A loop rich in proline and glycine gives an antibody few polar side chains to grip, so recognition must draw on backbone hydrogen bonds, close packing and nearby charges. This site, on a DUF222 domain-containing protein from Rhodococcus, sets such a loop among helices, with both acidic and basic residues around it. All structures and binding changes here come from a computational model's assessment of predicted interfaces, and none is measured.

Target: MTFRLPTTLATDSDAAAIAARAILDTDAEALNALLTAIGPDRDLVDEPDPLGPGWPAWDLETALWALPGIGRTKATKLIARKRPRLYPIWDSVVMGVLGTARAHLNPVREALRADDAALHHRLLKIRAEAGLPEEISALRVFDVIAWMDGKDRGLGQRADQGR

Starting antibody Fv: VH: EVQLVESGGGLVQPGGSLRLSCATSGYTFSDYQIHWMRQAPGKGLEWVAGINIKKDYISHNQRFMDRFTISVDKSTSTAYMQMNSLRAEDTAVYYCARMLFIYYGGKEYGSQVWGQGTLVTVSS VL: DIQMTQSPSSLSASVGDRVTITCRASQDVDDWLNWYQQKPGKAPKLLIYYADSLESGVPSRFSGSGSGTDYTLTISSLQPEDFATYYCQQLFLPPYTFGQGTKVEIK

Computed backbone of the complex, before any changes:
């Protein structure tokens, strides 16, 4: 299992070349060690403790975000591609719906866990009723619903700068 | 009462080894991270390493990882730092600290507790 | 490694003065910045975490502010017990580096 550079990096600048080199070269070992330390894909709702520095997935996000040309949205998308059940995508519209600009992991985790995981189970039910494949995680269903609700409220009218 | 007590410091010759202990009490050991810092006499603080006990995940300062390793014993609620190939510049007070790095709704409080430190002196 | 530079290295102030200490990171640390107080012969004590959150039991005269690369610790009305050395620490990216310290002396 290796971390691969996404084909949709937003820029052709020196920053994009530096980020690609870091992922594929010297920093690739460190980034892949973090990805391995995350362990297998699993549901965020089942993570027993609040999340932060010293959690391998958190440290991977910050390491990716520190690379030139990689904003927070892209860093979280890269992790979510490898751990789609575990890792929520940062998006300004979704964060606006959650009422937080500074954090996404813990607000999403707490929302899923509330009321005996009612939101998590409802997302899986919506997936089933929509006829979506079981490979689509509850978090991806959540991303779409939160994005649609935010657009109805007028959140995120500005272009996403993290692209 | 939450307490962390470092021990195992002392005088050692260059090239020698020491194992530091951080005995913890008053809380659930695996619920928090343990971090090691050091402070040379009259100097500033330096982060050495940290361990997330539940995740069995260690973050290292690369400066030390070839000579210093950290570990825990969950049955005794004790953290350790094995220091090998000690040099004069490793002379410092070594601290362990219990830490929890959470931001959510601005509610994280009172999570850090430091020990009093243990002095390591590396001298001929 | 992210370098943390504190200013000033030392200062003298009178009881009741407003004191500010700055910490500059060599790159954006996304508010993952703590402030500590250390008195001679004692372990450091956490004052502020996550840039602006006051640790439990810390007097309200202490406050943190800033974002990105530039952070400030403020003591609104200096007290005699505030004689100490103050450190910032970033917790964004390992190694979790500290600033070099700022010594506050009471006139």
């Amino acid at each position: 299992m290796t971390f691969r550079l996404p084909t949709t990096l937003a820029t052709d600048s020196d920053a994009a070349a530096i980020a690609a080199r870091a992922i594929l070269d010297t920093d690739a070992e460190a980034l892949n060690a973090l990805l391995t330390a995350i362990g297998p894909d699993r549901d965020l709702v089942d993570e027993p403790d609040p999340l932060g520095p010293g959690w391998p997935a958190w440290d991977l996000e910050t390491a990716l975000w520190a690379l030139p040309g990689i904003g927070r949205t892209k860093a979280t998308k890269l992790i979510a591609r490898k751990r789609p059940r575990l890792y929520p995508i940062w998006d300004s519209v979704v964060m606006g719906v959650l009422g937080t600009a500074r954090a996404h992991l813990n607000p999403v985790r707490e929302a899923l866990r509330a009321d005996d995981a009612a939101l998590h189970h409802r997302l899986l039910k919506i997936r089933a009723e929509a006829g979506l494949p079981e490979e689509i995680s509850a978090l991806r269903v959540f991303d779409v619903i939160a994005w649609m609700d935010g657009k109805d409220r007028g959140l995120g009218q500005r272009a996403d700068q993290g692209r | 009462e939450v307490q962390l007590v470092e021990s195992g410091g002392g005088l050692v010759q260059p090239g020698g080894s020491l194992r530091l202990s951080c005995a913890t009490s008053g809380y659930t050991f695996s619920d928090y991270q343990i971090h090691w810092m050091r402070q040379a006499p009259g100097k500033g603080l330096e982060w050495v390493a940290g361990i997330n006990i539940k995740k069995d995940y260690i973050s290292h300062n690369q400066r030390f990882m070839d000579r210093f390793t950290i570990s825990v014993d969950k049955s005794t609620s004790t953290a350790y730092m094995q220091m090998n190939s000690l040099r004069a510049e490793d002379t410092a007070v070594y601290y362990c600290a219990r830490m929890l790095f959470i931001y959510y709704g601005g509610k994280e409080y009172g999570s850090q507790v430091w020990g009093q430190g243990t002095l390591v002196t590396v001298s001929s | 490694d992210i370098q943390m530079t504190q200013s000033p290295s030392s200062l003298s102030a009178s009881v009741g003065d407003r004191v500010t200490i700055t910490c500059r990171a060599s790159q954006d640390v996304d508010d993952w910045l703590n402030w500590y107080q250390q008195k001679p012969g004692k372990a450091p004590k956490l004052l502020i975490y996550y840039a602006d959150s006051l640790e439990s039991g810390v007097p309200s005269r202490f406050s943190g502010s800033g974002s990105g690369t530039d952070y400030t610790l403020t003591i609104s009305s200096l007290q005699p017990e505030d004689f100490a050395t103050y450190y910032c620490q970033q917790l964004f990216l390992p190694p979790y580096t500290f600033g070099q310290g700022t010594k506050v002396e009471i006139k």

Residues are numbered sequentially along each chain. Each design is built on the best so far, the incumbent, and compared with it.

The first design puts proline in place of heavy-chain Glu108 and ranks far lower. This CDR-H3 glutamate has no steady target contact, yet the variant cannot be placed on the target with confidence. Contacts do not explain this; proline may restrict the loop's shape.

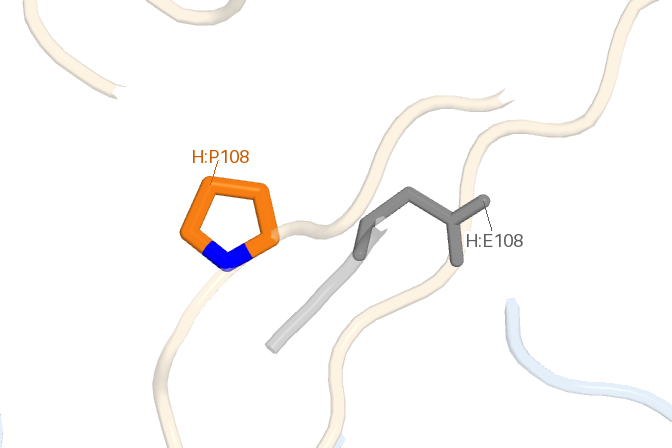
Proline in place of heavy-chain Glu108, overlaid on the earlier pose with no target residue close enough to draw; close-ups show old side chains gray, new ones orange and target residues blue. Only one of the repeated predictions is pictured each time, with dashes for its possible hydrogen bonds; the text counts only contacts that most of the models share.

Lysine in place of heavy-chain Tyr57, with alanine in place of light-chain Leu91, is expected to reduce affinity sharply. The CDR-H2 tyrosine lies against the target's Leu34, Ala37, Gly54, Pro56 and Asp59, hydrogen-bonding to the last, while the leucine only grazes target Pro53. No reliable pose emerges. Losing the broad ring is the likelier cause, though the substitutions are not separated.

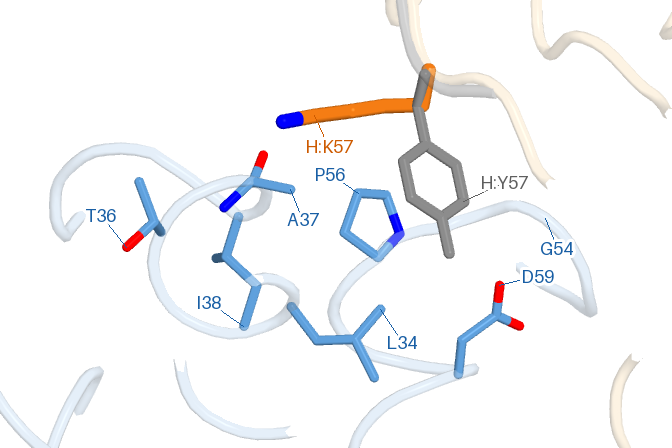
Lysine in place of heavy-chain Tyr57, overlaid on the earlier pose near target Leu34, Ala37, Pro56 and Asp59.

Tryptophan in place of heavy-chain Tyr103 and arginine in place of light-chain Asp30 give a far better predicted binder. The tyrosine's packing on target Arg102 and Ala103 disappears, and tryptophan finds no steady partner. In CDR-L1, arginine keeps the aspartate's contact with target Trp65 and adds a hydrogen bond to its backbone. That suggests the benefit comes from a long donor side chain reaching a carbonyl, but both substitutions enter the new incumbent together.

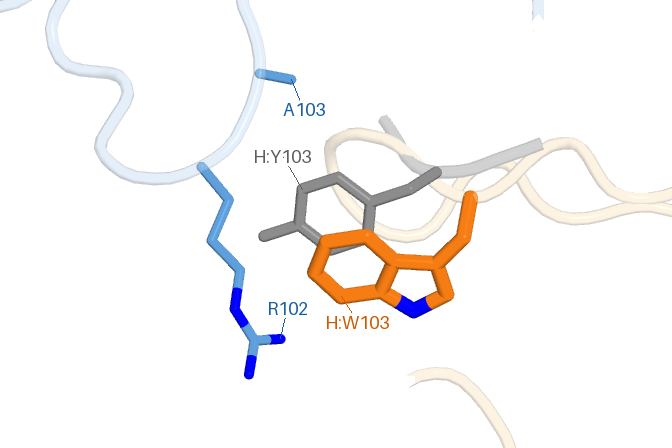
Tryptophan in place of heavy-chain Tyr103, with target Arg102 and Ala103.

With methionine in place of light-chain Arg30 and glutamate in place of light-chain Tyr50, the design ranks much lower. Its binding mode is uncertain. Methionine cannot donate the hydrogen bond to target Trp65, and glutamate, although opposite in charge to target Arg102, lacks the ring that rests against it. Either loss could matter.

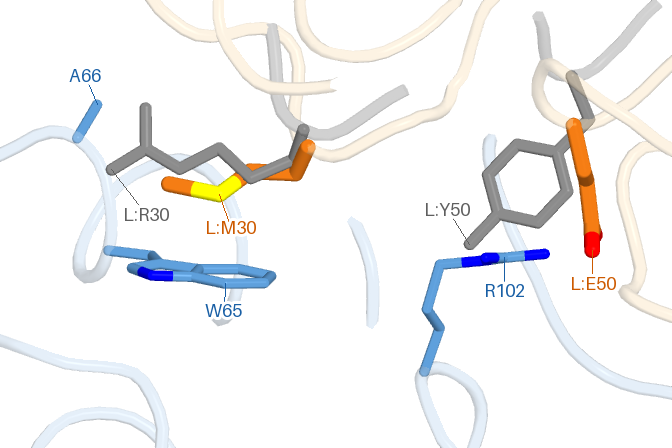
Methionine in place of light-chain Arg30 and glutamate in place of light-chain Tyr50, with target Trp65, Ala66 and Arg102.

Next come tryptophan in place of light-chain Asp31 and tyrosine in place of light-chain Asp52, making a much poorer predicted binder. Both aspartates form salt bridges with target Arg102 in the incumbent, and the variant has no dependable pose. Aromatic rings can stack on arginine, but here they apparently cannot replace the paired negative charges.

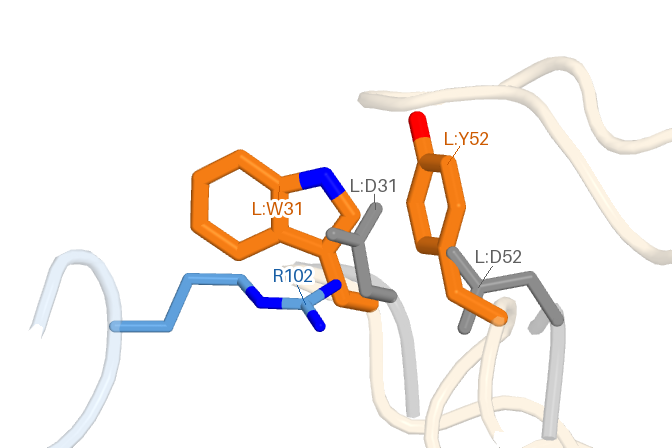
Tryptophan in place of light-chain Asp31 and tyrosine in place of light-chain Asp52, with target Arg102.

Arginine in place of both heavy-chain Lys54 and light-chain Tyr96 is expected to enhance affinity. At heavy-chain position 54, the packing and salt bridge with target Asp49 persist. In CDR-L3, a tyrosine that merely brushes target Pro53, Gly54 and Asp59 gives way to a salt bridge with Asp59. Heavy-chain Gln33 also gains packing on target Gly54. The new charge pair plausibly explains the gain, and both arginines carry forward.

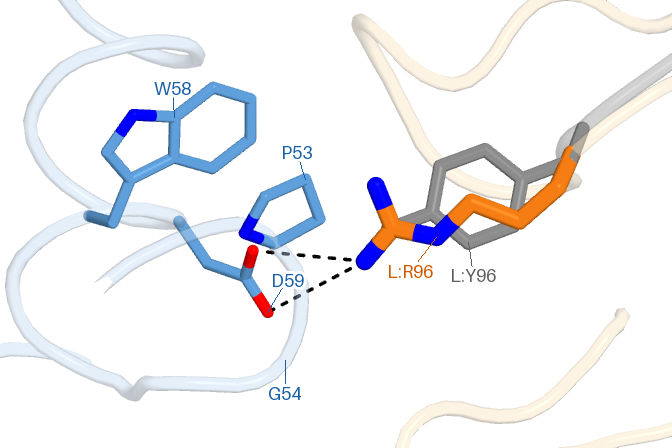
Arginine in place of light-chain Tyr96, with target Pro53, Gly54, Trp58 and Asp59.

A design with leucine in place of both heavy-chain Gln33 and heavy-chain Tyr57 ranks far below this incumbent. No trustworthy complex is predicted. Leucine can supply neither the glutamine's hydrogen bond to the backbone of target Pro53 nor the tyrosine's to target Asp59, so hydrophobic bulk alone seems insufficient at one or both positions.

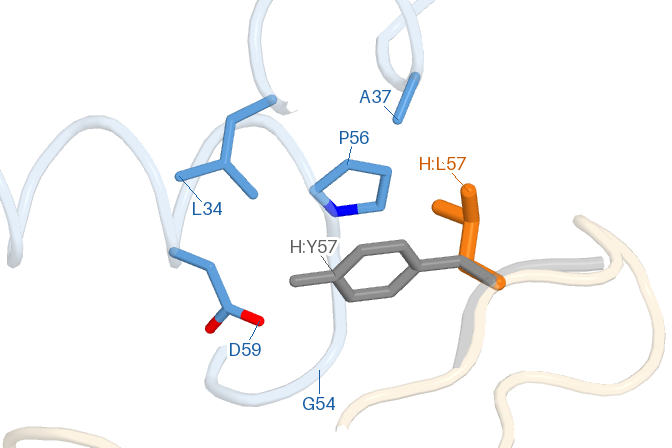
Leucine in place of heavy-chain Tyr57, overlaid on the earlier pose near target Leu34, Ala37, Gly54, Pro56 and Asp59.

Predicted affinity drops steeply with phenylalanine in place of both heavy-chain Arg54 and heavy-chain Tyr104. The arginine pairs with target Asp49, the tyrosine packs against target Asn106, Pro107 and Glu110, and the variant's placement is unresolved. Removing a salt bridge looks more disruptive than removing a hydroxyl, although neither is tested alone.

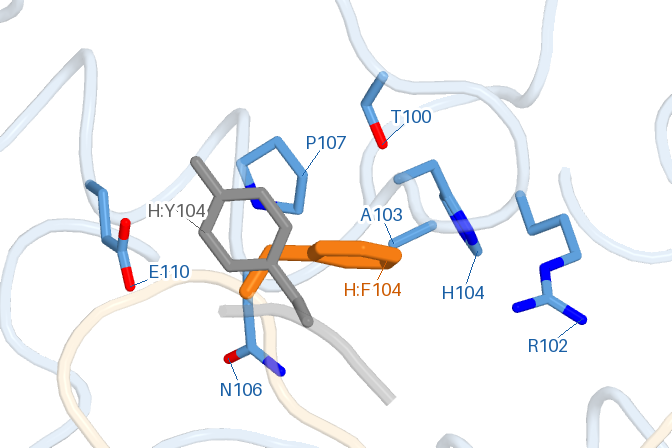
Phenylalanine in place of heavy-chain Tyr104, overlaid on the earlier pose near target Arg102, Asn106, Pro107 and Glu110.

Glutamate in place of light-chain Asp31, together with leucine in place of light-chain Arg96, yields a poorer predicted binder. The longer acid keeps the salt bridge to target Arg102 and adds one to target Arg163. Leucine, however, loses the bridge to target Asp59 and makes no steady contact. That loss probably outweighs the addition, showing why a new salt bridge is no guarantee of improvement.

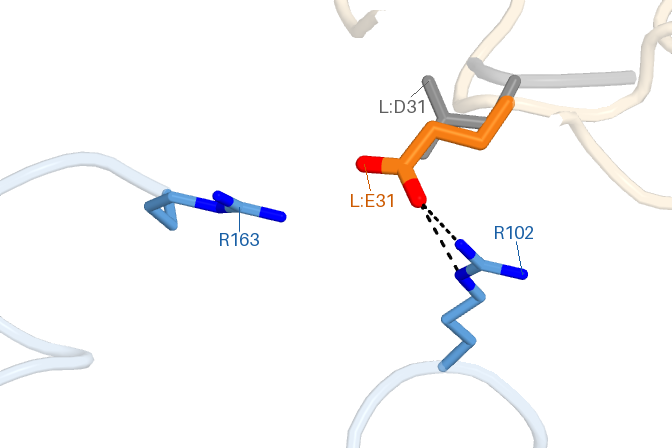
Glutamate in place of light-chain Asp31, with target Arg102 and Arg163.

Aspartate in place of heavy-chain Asn52 and arginine in place of heavy-chain Tyr104 rank far lower. Asparagine hydrogen-bonds to the backbone of target Gly54, whereas aspartate, lacking a side-chain donor, only skims Gly54, Trp55 and Pro56. Arginine loses the tyrosine's packing and finds no lasting partner, even with target Glu110 nearby. Heavy-chain Trp103 now touches Glu110, apparently too little compensation.

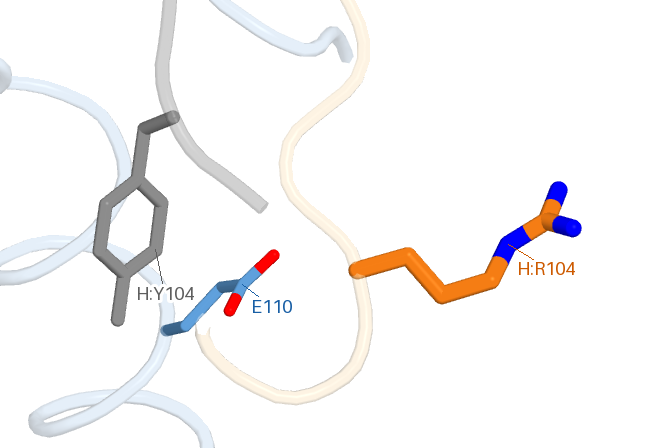
Arginine in place of heavy-chain Tyr104 near target Glu110, with the old binder overlaid on the new pose.

Tryptophan in place of heavy-chain Tyr57, paired with glycine in place of light-chain Ser53, is expected to reduce affinity greatly. The serine has only glancing contact with target Arg102, and the variant's pose is unreliable. Tryptophan is aromatic but larger and has no hydroxyl for target Asp59, so it may fit poorly; glycine could also loosen CDR-L2.

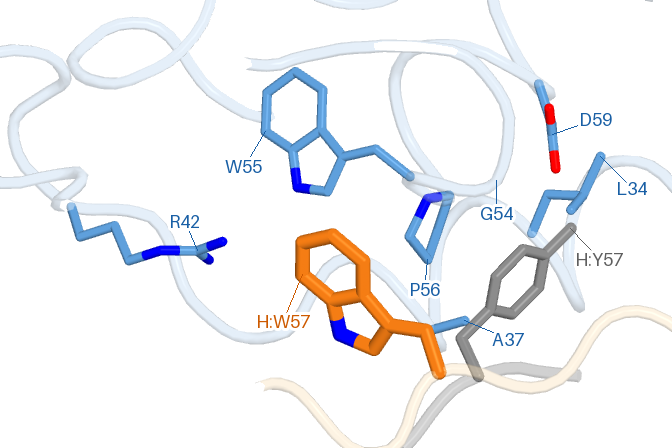
Tryptophan in place of heavy-chain Tyr57, with target Leu34, Ala37, Trp55, Pro56 and Asp59.

Glycine in place of heavy-chain Ile102, on its own, ranks higher. Isoleucine packs on target Pro50, while glycine makes only faint contact with Pro50, Leu51 and Asn106. Heavy-chain Leu100 takes over the packing on Pro50, suggesting that removing a branched side chain lets CDR-H3 settle more favorably. This design becomes the incumbent.

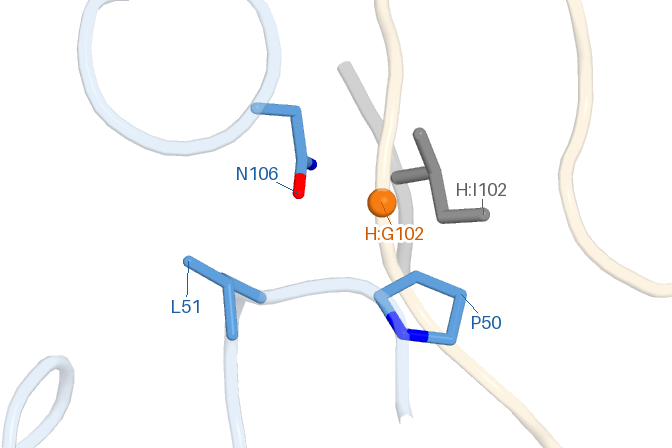
Glycine in place of heavy-chain Ile102, with target Pro50, Leu51 and Asn106.

The design with glutamate in place of heavy-chain Asp31 and tyrosine in place of light-chain Phe92 is a poorer predicted binder. The aspartate sits unfavorably close to target Asp49, which glutamate scarcely touches. Tyrosine preserves the backbone hydrogen bond to target Thr62 and the packing on Thr62 and Trp65. Elsewhere, the backbone of heavy-chain Trp103 gains a hydrogen bond to target Asn106, but light-chain Arg30 loses its bond to target Trp65. That indirect loss may explain the decline.

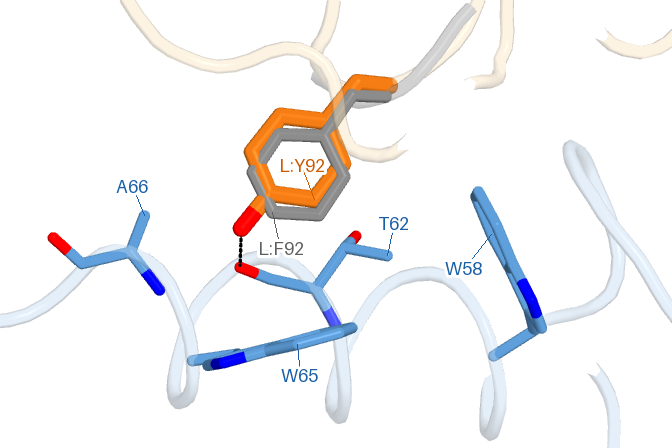
Tyrosine in place of light-chain Phe92, with target Trp58, Thr62, Trp65 and Ala66.

Serine in place of heavy-chain Tyr57 and proline in place of light-chain Leu91 rank much lower. The model finds no convincing arrangement. Serine keeps a hydroxyl but lacks the ring's reach and surface, while proline replaces a leucine now packed on target Pro53 and may distort CDR-L3.

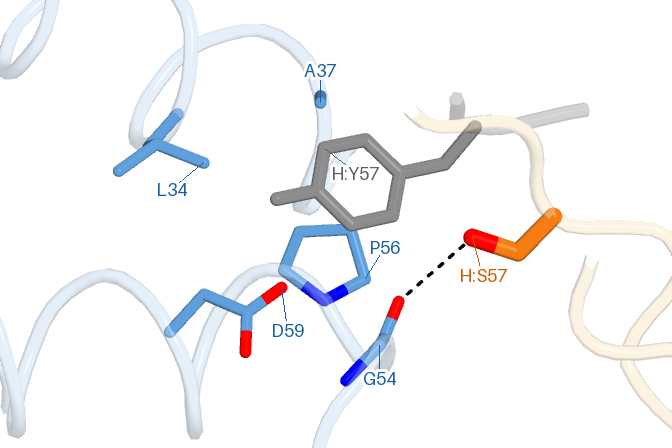
Serine in place of heavy-chain Tyr57, overlaid on the earlier pose near target Leu34, Ala37, Gly54, Pro56 and Asp59.

The best design overall carries heavy-chain Arg54, Gly102 and Trp103 with light-chain Arg30 and Arg96. It ranks far above the starting antibody, and its interface is predicted with confidence.

Final antibody Fv: VH: EVQLVESGGGLVQPGGSLRLSCATSGYTFSDYQIHWMRQAPGKGLEWVAGINIRKDYISHNQRFMDRFTISVDKSTSTAYMQMNSLRAEDTAVYYCARMLFGWYGGKEYGSQVWGQGTLVTVSS VL: DIQMTQSPSSLSASVGDRVTITCRASQDVRDWLNWYQQKPGKAPKLLIYYADSLESGVPSRFSGSGSGTDYTLTISSLQPEDFATYYCQQLFLPPRTFGQGTKVEIK

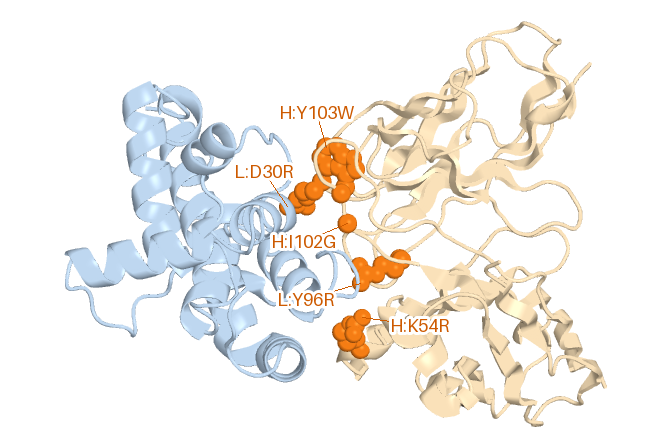
The final complex, with the target pale blue, the binder pale orange and side chains that differ from the start as orange spheres.

The predictions favor a binder that meets the target loop with both hydrogen bonds and packing. Heavy-chain Gln33 and Asn52 engage the backbone of target Pro53 and Gly54, while heavy-chain Phe101 and light-chain Trp32 and Leu91 surround Pro53. Heavy-chain Leu100 covers target Pro50, with glycine preferred to isoleucine at heavy-chain position 102. Heavy-chain Tyr57 appears central: every design replacing it ranks far lower, although each also changes another residue.

Around this core, the model favors complementary charges: heavy-chain Arg54 and Lys55 for target Asp49 and Glu47, light-chain Arg96 for target Asp59, and light-chain Asp31 and Asp52, beside the Tyr50 ring, for target Arg102. Target Trp65 is met by a long hydrogen-bond donor at light-chain position 30 and by light-chain Phe92, which joins light-chain Leu93 against target Thr62. The predictions argue against trading these charges or donors for hydrophobic bulk, and against putting proline at heavy-chain position 108, even though it makes no steady contact.